The starting design is a minibinder of 83 residues, modelled against a helical patch of the bacterial alkaline phosphatase synthesis transcriptional regulatory protein PhoP. No experimental measurements are involved: structures and binding outcomes alike are computational predictions.

Target: MAISKIMVVDDSTVDLLNLKNIVSDAGYQVITASSGQEAIDKSATEMPDLIFMDVVMQQMDGYQACREISHEPKTKHIPIIFVTSKGQKADRMWAEMQGGKSLVQKPYTPAQIIEQINAFQ

Starting design: SRYEKMKRGMIAQGFDRQDRLTMLGHMYRATGGIPRELLRAVERAIADPGSEANVREVDRLMRAHPATIPDPLDHMEMVKRAN

In silico complex, binder last:
Amino acid sequence: MAISKIMVVDDSTVDLLNLKNIVSDAGYQVITASSGQEAIDKSATEMPDLIFMDVVMQQMDGYQACREISHEPKTKHIPIIFVTSKGQKADRMWAEMQGGKSLVQKPYTPAQIIEQINAFQ
Amino acid sequence: SRYEKMKRGMIAQGFDRQDRLTMLGHMYRATGGIPRELLRAVERAIADPGSEANVREVDRLMRAHPATIPDPLDHMEMVKRAN
Repeated sequence: MAISKIMVVDDSTVDLLNLKNIVSDAGYQVITASSGQEAIDKSATEMPDLIFMDVVMQQMDGYQACREISHEPKTKHIPIIFVTSKGQKADRMWAEMQGGKSLVQKPYTPAQIIEQINAFQ
Repeated sequence: SRYEKMKRGMIAQGFDRQDRLTMLGHMYRATGGIPRELLRAVERAIADPGSEANVREVDRLMRAHPATIPDPLDHMEMVKRAN
């Protein structure tokens, strides 16, 4: 299945816009969410083909949001890629345990983001 | 003990000290009911992984709270079943 709609989740306005611009410039439709709960809600209504999920967010972190999306039958098929400053071996293993498919460590390049999208096409 | 078994399990999977502390931090942040003193000690040890005093404090607190501390192996099984 071709990827066309990508959701970007981050509670930092600067980081959200940076990743949105990278993904949009690559030709994908972008859905934004600024919280874990918003990401869960929009996953069900917008049905993105792929999600980039920040980990460190207020109230609900990205790992919890990923667990919720991965638990729900309607949305559990959507690949989730974490974007975080925490990329050690334990962080990567924890991400996989939460249902994530991959992890991109901040700071990242546009090429790293595009590479992740291509891995799921 | 549960703590020592948990520690040996992570070592067997190739986790060095910093990764073991990081995994405990993840597990405890995801789990409710963890004593605040223990969670803060784990976070301090993660922030300064070269501090033997911070690591010893985590070890001390883990031994002091054996019955209420979640086993990360049980948590991993629960997460896998939910997925």

The binder leans mainly on its second helix. There, D19 and T22 touch target A90, M23 lies across A90, M93 and W94, and A30 meets W94, while H26 rests against Y63 and W94 and hydrogen-bonds to D91. Just upstream, binder Q13, G14 and F15 engage target K89. From the fifth helix, M76 and V79 reach target M97.

The first variant is F15Y+Q18K+D19V. Binder F15 lies against target K89 and M93, Q18 grazes Q88, and D19 touches K89 and A90, hydrogen-bonding to the A90 backbone. In silico, it underperforms the start by a wide margin, with no reliable docking. Valine cannot make the aspartate's hydrogen bond, and the added charge may sit poorly near target K89, but no substitution is isolated.

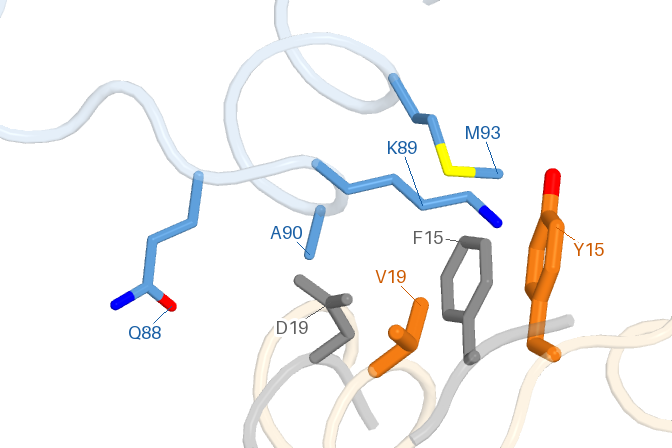
D19V and F15Y near target Q88, K89, A90 and M93, with old side chains gray, new ones orange and target residues blue. The close-ups each come from a single predicted structure, whose polar contacts are dashed; the text follows the consensus of the predictions, so the two can differ.

F15Y+A30N pairs the same tyrosine with a change at binder A30, which touches target W94. This variant underperforms, and its placement is uncertain. Both substitutions bring polar groups to largely nonpolar contacts, so either could be responsible.

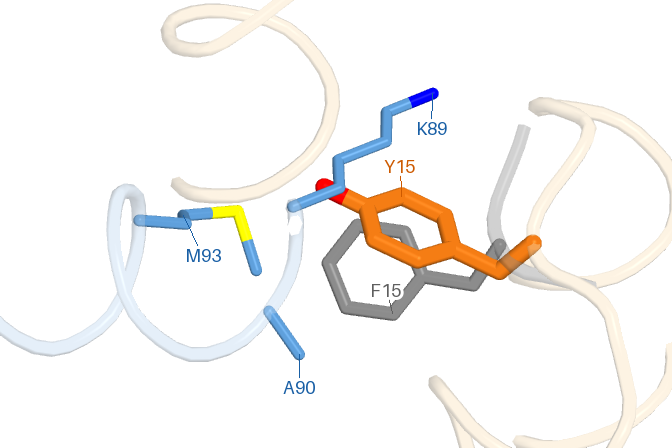
F15Y with target K89, A90 and M93.

In H26V+M76L, the binder gives up the histidine that touches target Y63, D91 and W94, and the methionine on M97. It falls far short of the start in silico and finds no dependable pose. Valine is shorter than histidine, cannot hydrogen-bond to D91 and favors helices less, which seems a larger disturbance than the conservative leucine.

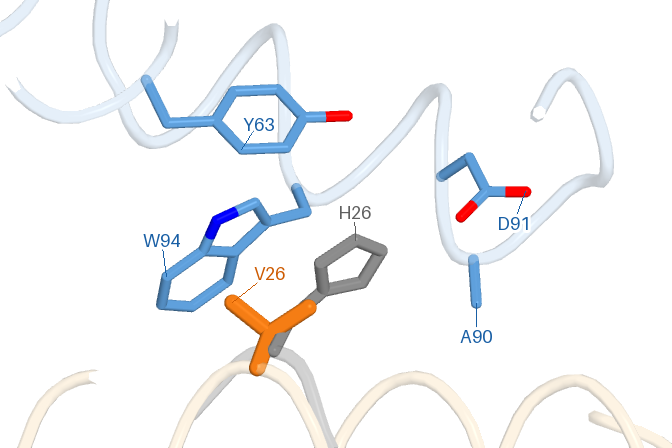
H26V overlaid on the earlier design's pose, with target Y63, A90, D91 and W94.

R20K+N54F changes positions in the second and fourth helices that have no steady contact with the target. It outperforms the start and becomes the running best. Neither new side chain makes lasting contact, but the pose shifts. Binder K5 gains a salt bridge to target E96, M6 meets M97, and Q13 settles against K89. D19 loses its packing and its hydrogen bond to A90, though it is salt-bridged to K89 in this pose. The benefit is presumably indirect.

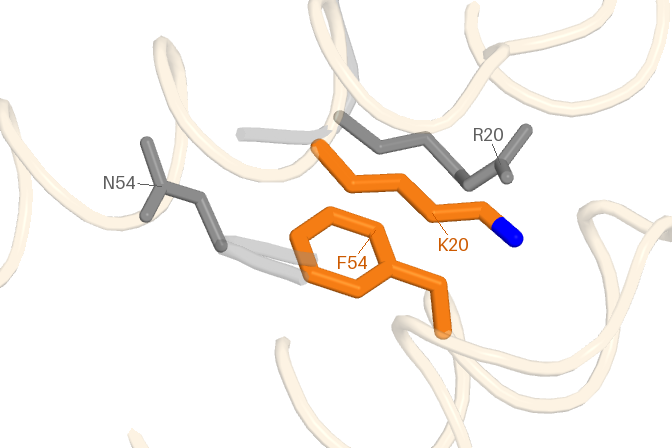
R20K and N54F, with no target residue close enough to draw.

On that background comes F15E+H26R+M27I. Binder F15 now covers target K89, A90 and M93, H26 still holds Y63, D91 and W94, and M27 touches W94. The variant underperforms heavily, and the model cannot place it with confidence. Glutamate and arginine might seem to complement target K89 and D91, but the likely price is losing the rings that cover the neighboring hydrophobic surface.

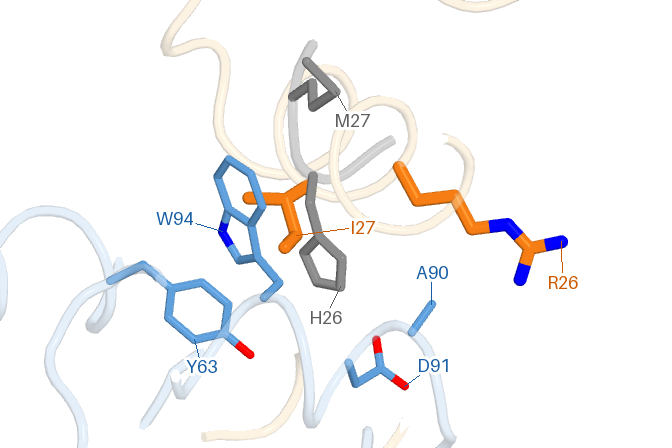
H26R and M27I superimposed on the earlier pose, with target Y63, A90, D91 and W94.

R2W+M23E+H26F alters binder R2, which touches target M97 and G99 near the like-charged K101, along with M23 on A90 and W94, and H26 at D91. The result is a large underperformance with no settled binding mode. Glutamate probably puts a charge into a nonpolar contact, while phenylalanine keeps a ring but cannot hydrogen-bond to D91. The tryptophan's share is unknown.

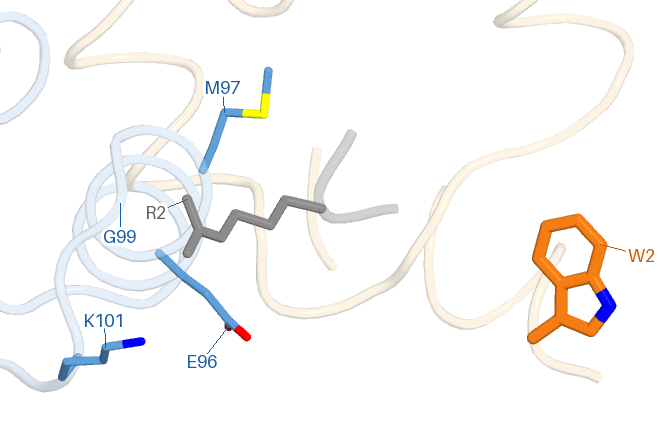
R2W laid onto the earlier pose, with target E96, M97, G99 and K101.

D19K+M62Q replaces the aspartate paired with target K89 and a methionine that only brushes M97. Compared with the running best, it underperforms badly in silico, leaving the docking unresolved. The charge reversal is the natural suspect, since it sets lysine against lysine.

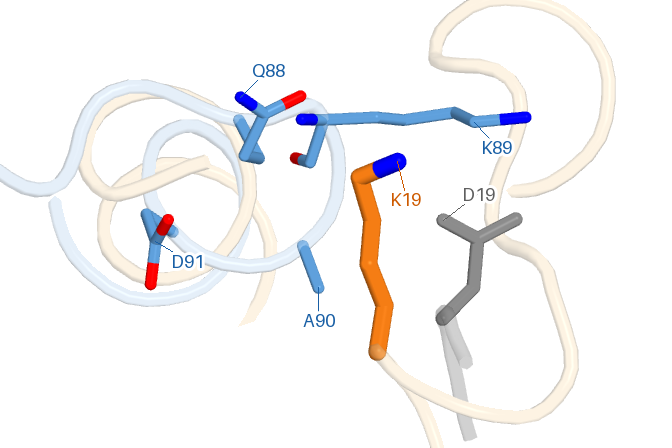
D19K shown on the earlier pose, with target Q88, K89, A90 and D91.

In the first helix, K5E+M6F changes the lysine paired with target E96 and the methionine resting on M97. This variant underperforms sharply and yields no trustworthy pose. Glutamate may be repelled by E96, and a rigid phenyl ring may not fit where a flexible methionine does.

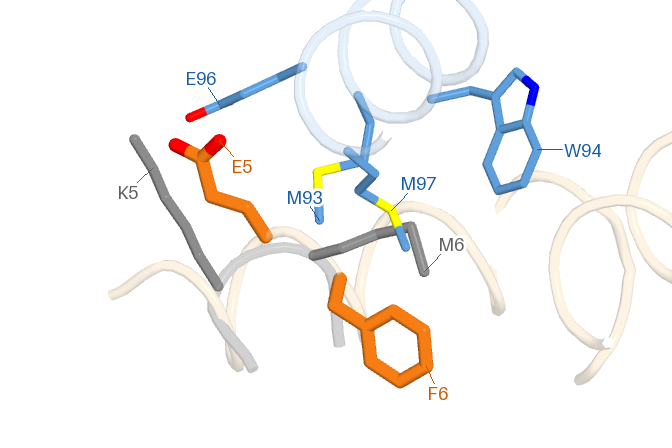
K5E and M6F with target M93, W94, E96 and M97.

D19E+T68E lengthens the acid facing target K89 and replaces a loop threonine that skims R67 and Q98. In silico it underperforms. Binder E19 keeps the salt bridge and leans on K89, whereas E68 makes no steady contact. The pose moves, bringing binder M6 onto target M93 but taking Q13 off M93 and P70 off Q98. Keeping the charge pair is evidently not enough, though either substitution could cause the shift.

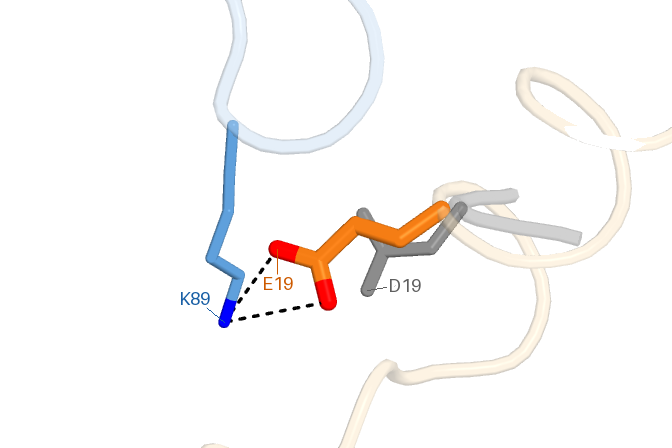
D19E with target K89.

M23Y+I69S acts on binder M23, over target A90 and W94, and on I69, a loop residue against M97. It underperforms the running best by a long way, without a credible docked arrangement. Tyrosine may be too bulky and polar for methionine's place, and serine removes hydrophobic cover from M97.

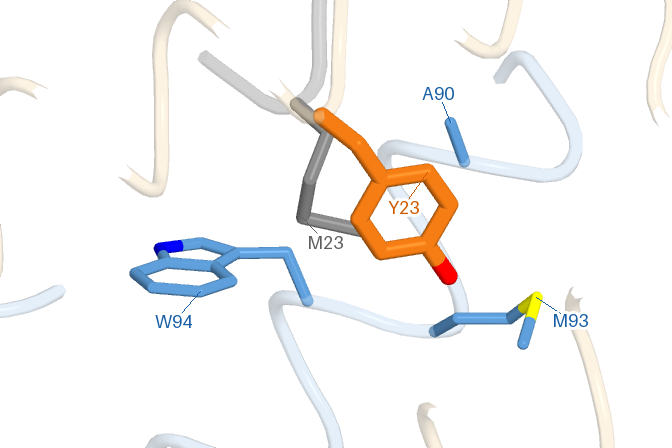
M23Y with target A90, M93 and W94.

R2L+T22R+I69D changes binder R2 and I69, both on target M97, and T22, on A90. The combination underperforms in silico, although it makes new contacts. Binder L2 lies against target E96 and M97, and R22 reaches Q88 and A90 and forms a salt bridge with D91. Binder D19 and M23 add packing on K89 and M93, respectively. However, R22 also approaches the positive target K86, and D69 no longer holds M97, which may outweigh those gains.

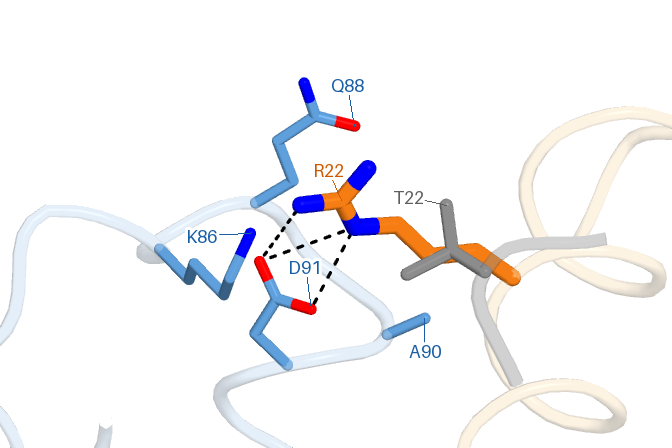
T22R with target K86, Q88, A90 and D91.

Y3F+M23R removes the hydroxyl from a binder tyrosine touching target M97 and again replaces the methionine over A90 and W94. It underperforms severely, and no clear pose emerges. Arginine is the more drastic change. Together with the glutamate and tyrosine variants, this suggests that position 23 wants a flexible, nonpolar side chain, although it is never changed alone.

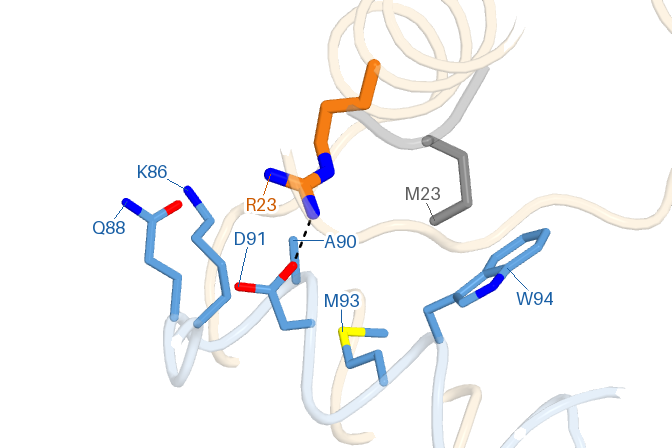
M23R with target K86, Q88, A90, D91, M93 and W94.

G32P+H65N changes loop residues that make no lasting contact with the target. This pair outperforms the running best in silico and is carried forward. The new residues also stay off the target, but binder M10 and M23 now lie against target M93. Meanwhile, K5 loses its salt bridge to E96, and Q13 its packing on K89 and M93. Proline may stiffen the loop after the second helix, though the contacts cannot establish that.

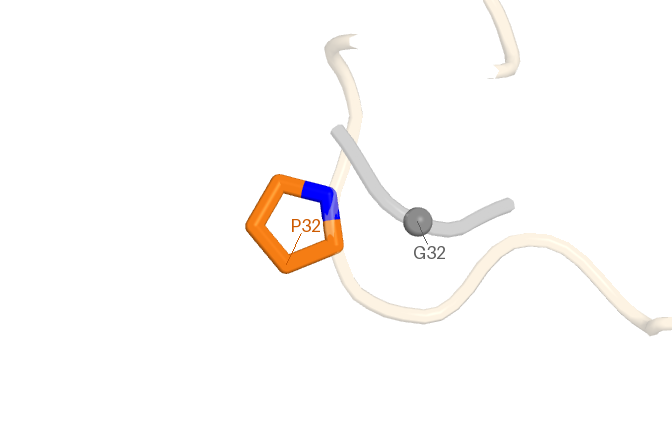
G32P, with no target residue near enough to show.

R2Q+E4R+M62A follows. Binder R2 at this point only grazes target M97, and E4 and M62 have no steady contacts. The variant outperforms its parent and takes over as the running best. Q2 rests against target M97, while R4 and A62 remain uninvolved. That closer contact may help, but it cannot be separated from the other changes.

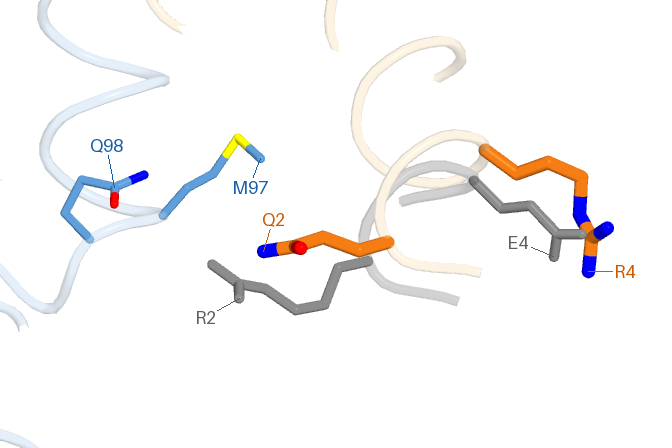
R2Q and E4R with target M97 and Q98.

P72Q+D74E+R81K lies entirely in the fifth helix, at positions without steady target contacts. In silico it outperforms the running best, and all three substitutions are kept. None engages the target, yet binder M6 gains contact with target W94. Glutamine and glutamate generally favor helices more than proline and aspartate, so a steadier scaffold is a plausible explanation.

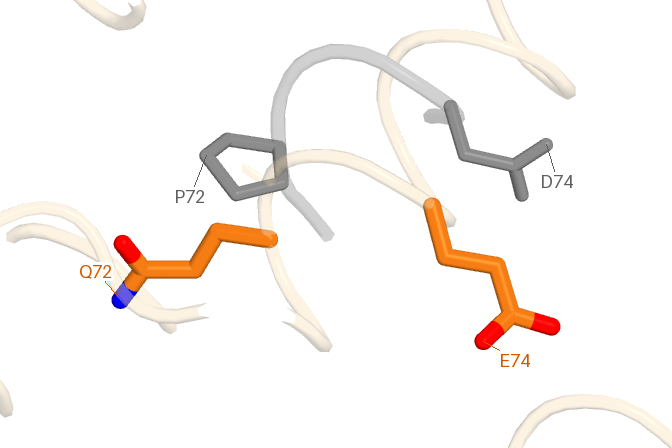
P72Q and D74E, with no target residue within drawing range.

Q13E+H26I+A30L changes binder Q13, which touches target K89 and makes a backbone hydrogen bond with it, H26, on Y63, D91 and W94, and A30, on W94. It underperforms by a large margin and is not kept. I26 and L30 both touch W94, but position 26 loses Y63 and the bond to D91. E13 trades K89 for M93. Binder D19 gains packing on target K89, while R29 comes near the like-charged K86. Hydrophobic contact with W94 apparently cannot make up for the lost polar interactions.

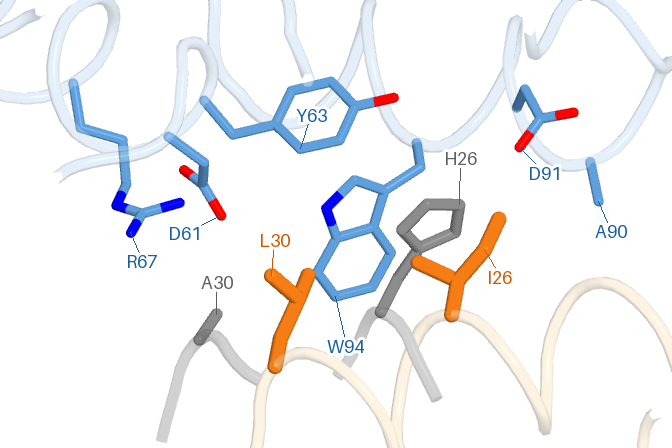
H26I and A30L with target D61, Y63, R67, A90, D91 and W94.

The best design overall is therefore R2Q+E4R+R20K+G32P+N54F+M62A+H65N+P72Q+D74E+R81K. It far outperforms the start in silico, and its interface is predicted with confidence.

Final design: SQYRKMKRGMIAQGFDRQDKLTMLGHMYRATPGIPRELLRAVERAIADPGSEAFVREVDRLARANPATIPDQLEHMEMVKKAN

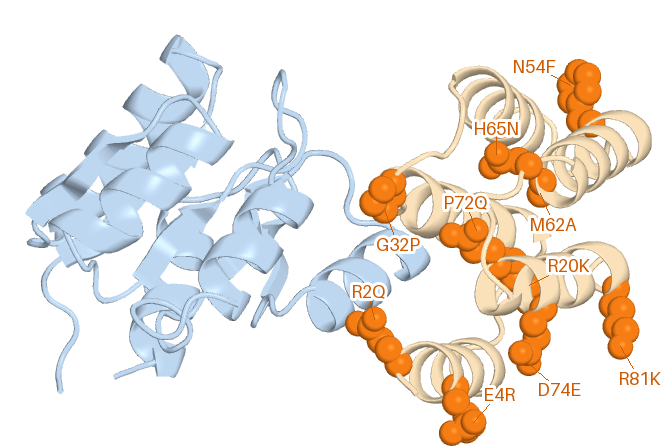
The final complex, with the target pale blue, the binder pale orange and side chains that differ from the start as orange spheres.

The predictions favor a binder that covers target A90, M93, W94 and M97 with mostly nonpolar side chains. Methionines at binder positions 6, 10, 23 and 27 supply much of that cover, helped by phenylalanine at 15, the small T22 and A30, and Q2 against M97. Polar partners complete the fit: Q13 and an aspartate at 19 for target K89, and a histidine at 26 that both contacts Y63 and W94 and hydrogen-bonds to D91. Every variant replacing F15, D19, M23 or H26 underperforms, though always with other substitutions present.

The modelling argues against charges or polar aromatics at binder positions 15 and 23, against losing the histidine's dual role, and against placing like charges near target K86 or K89. It favors keeping the central contacts intact and adjusting the edge of the interface and the scaffold behind it, where all the retained substitutions lie.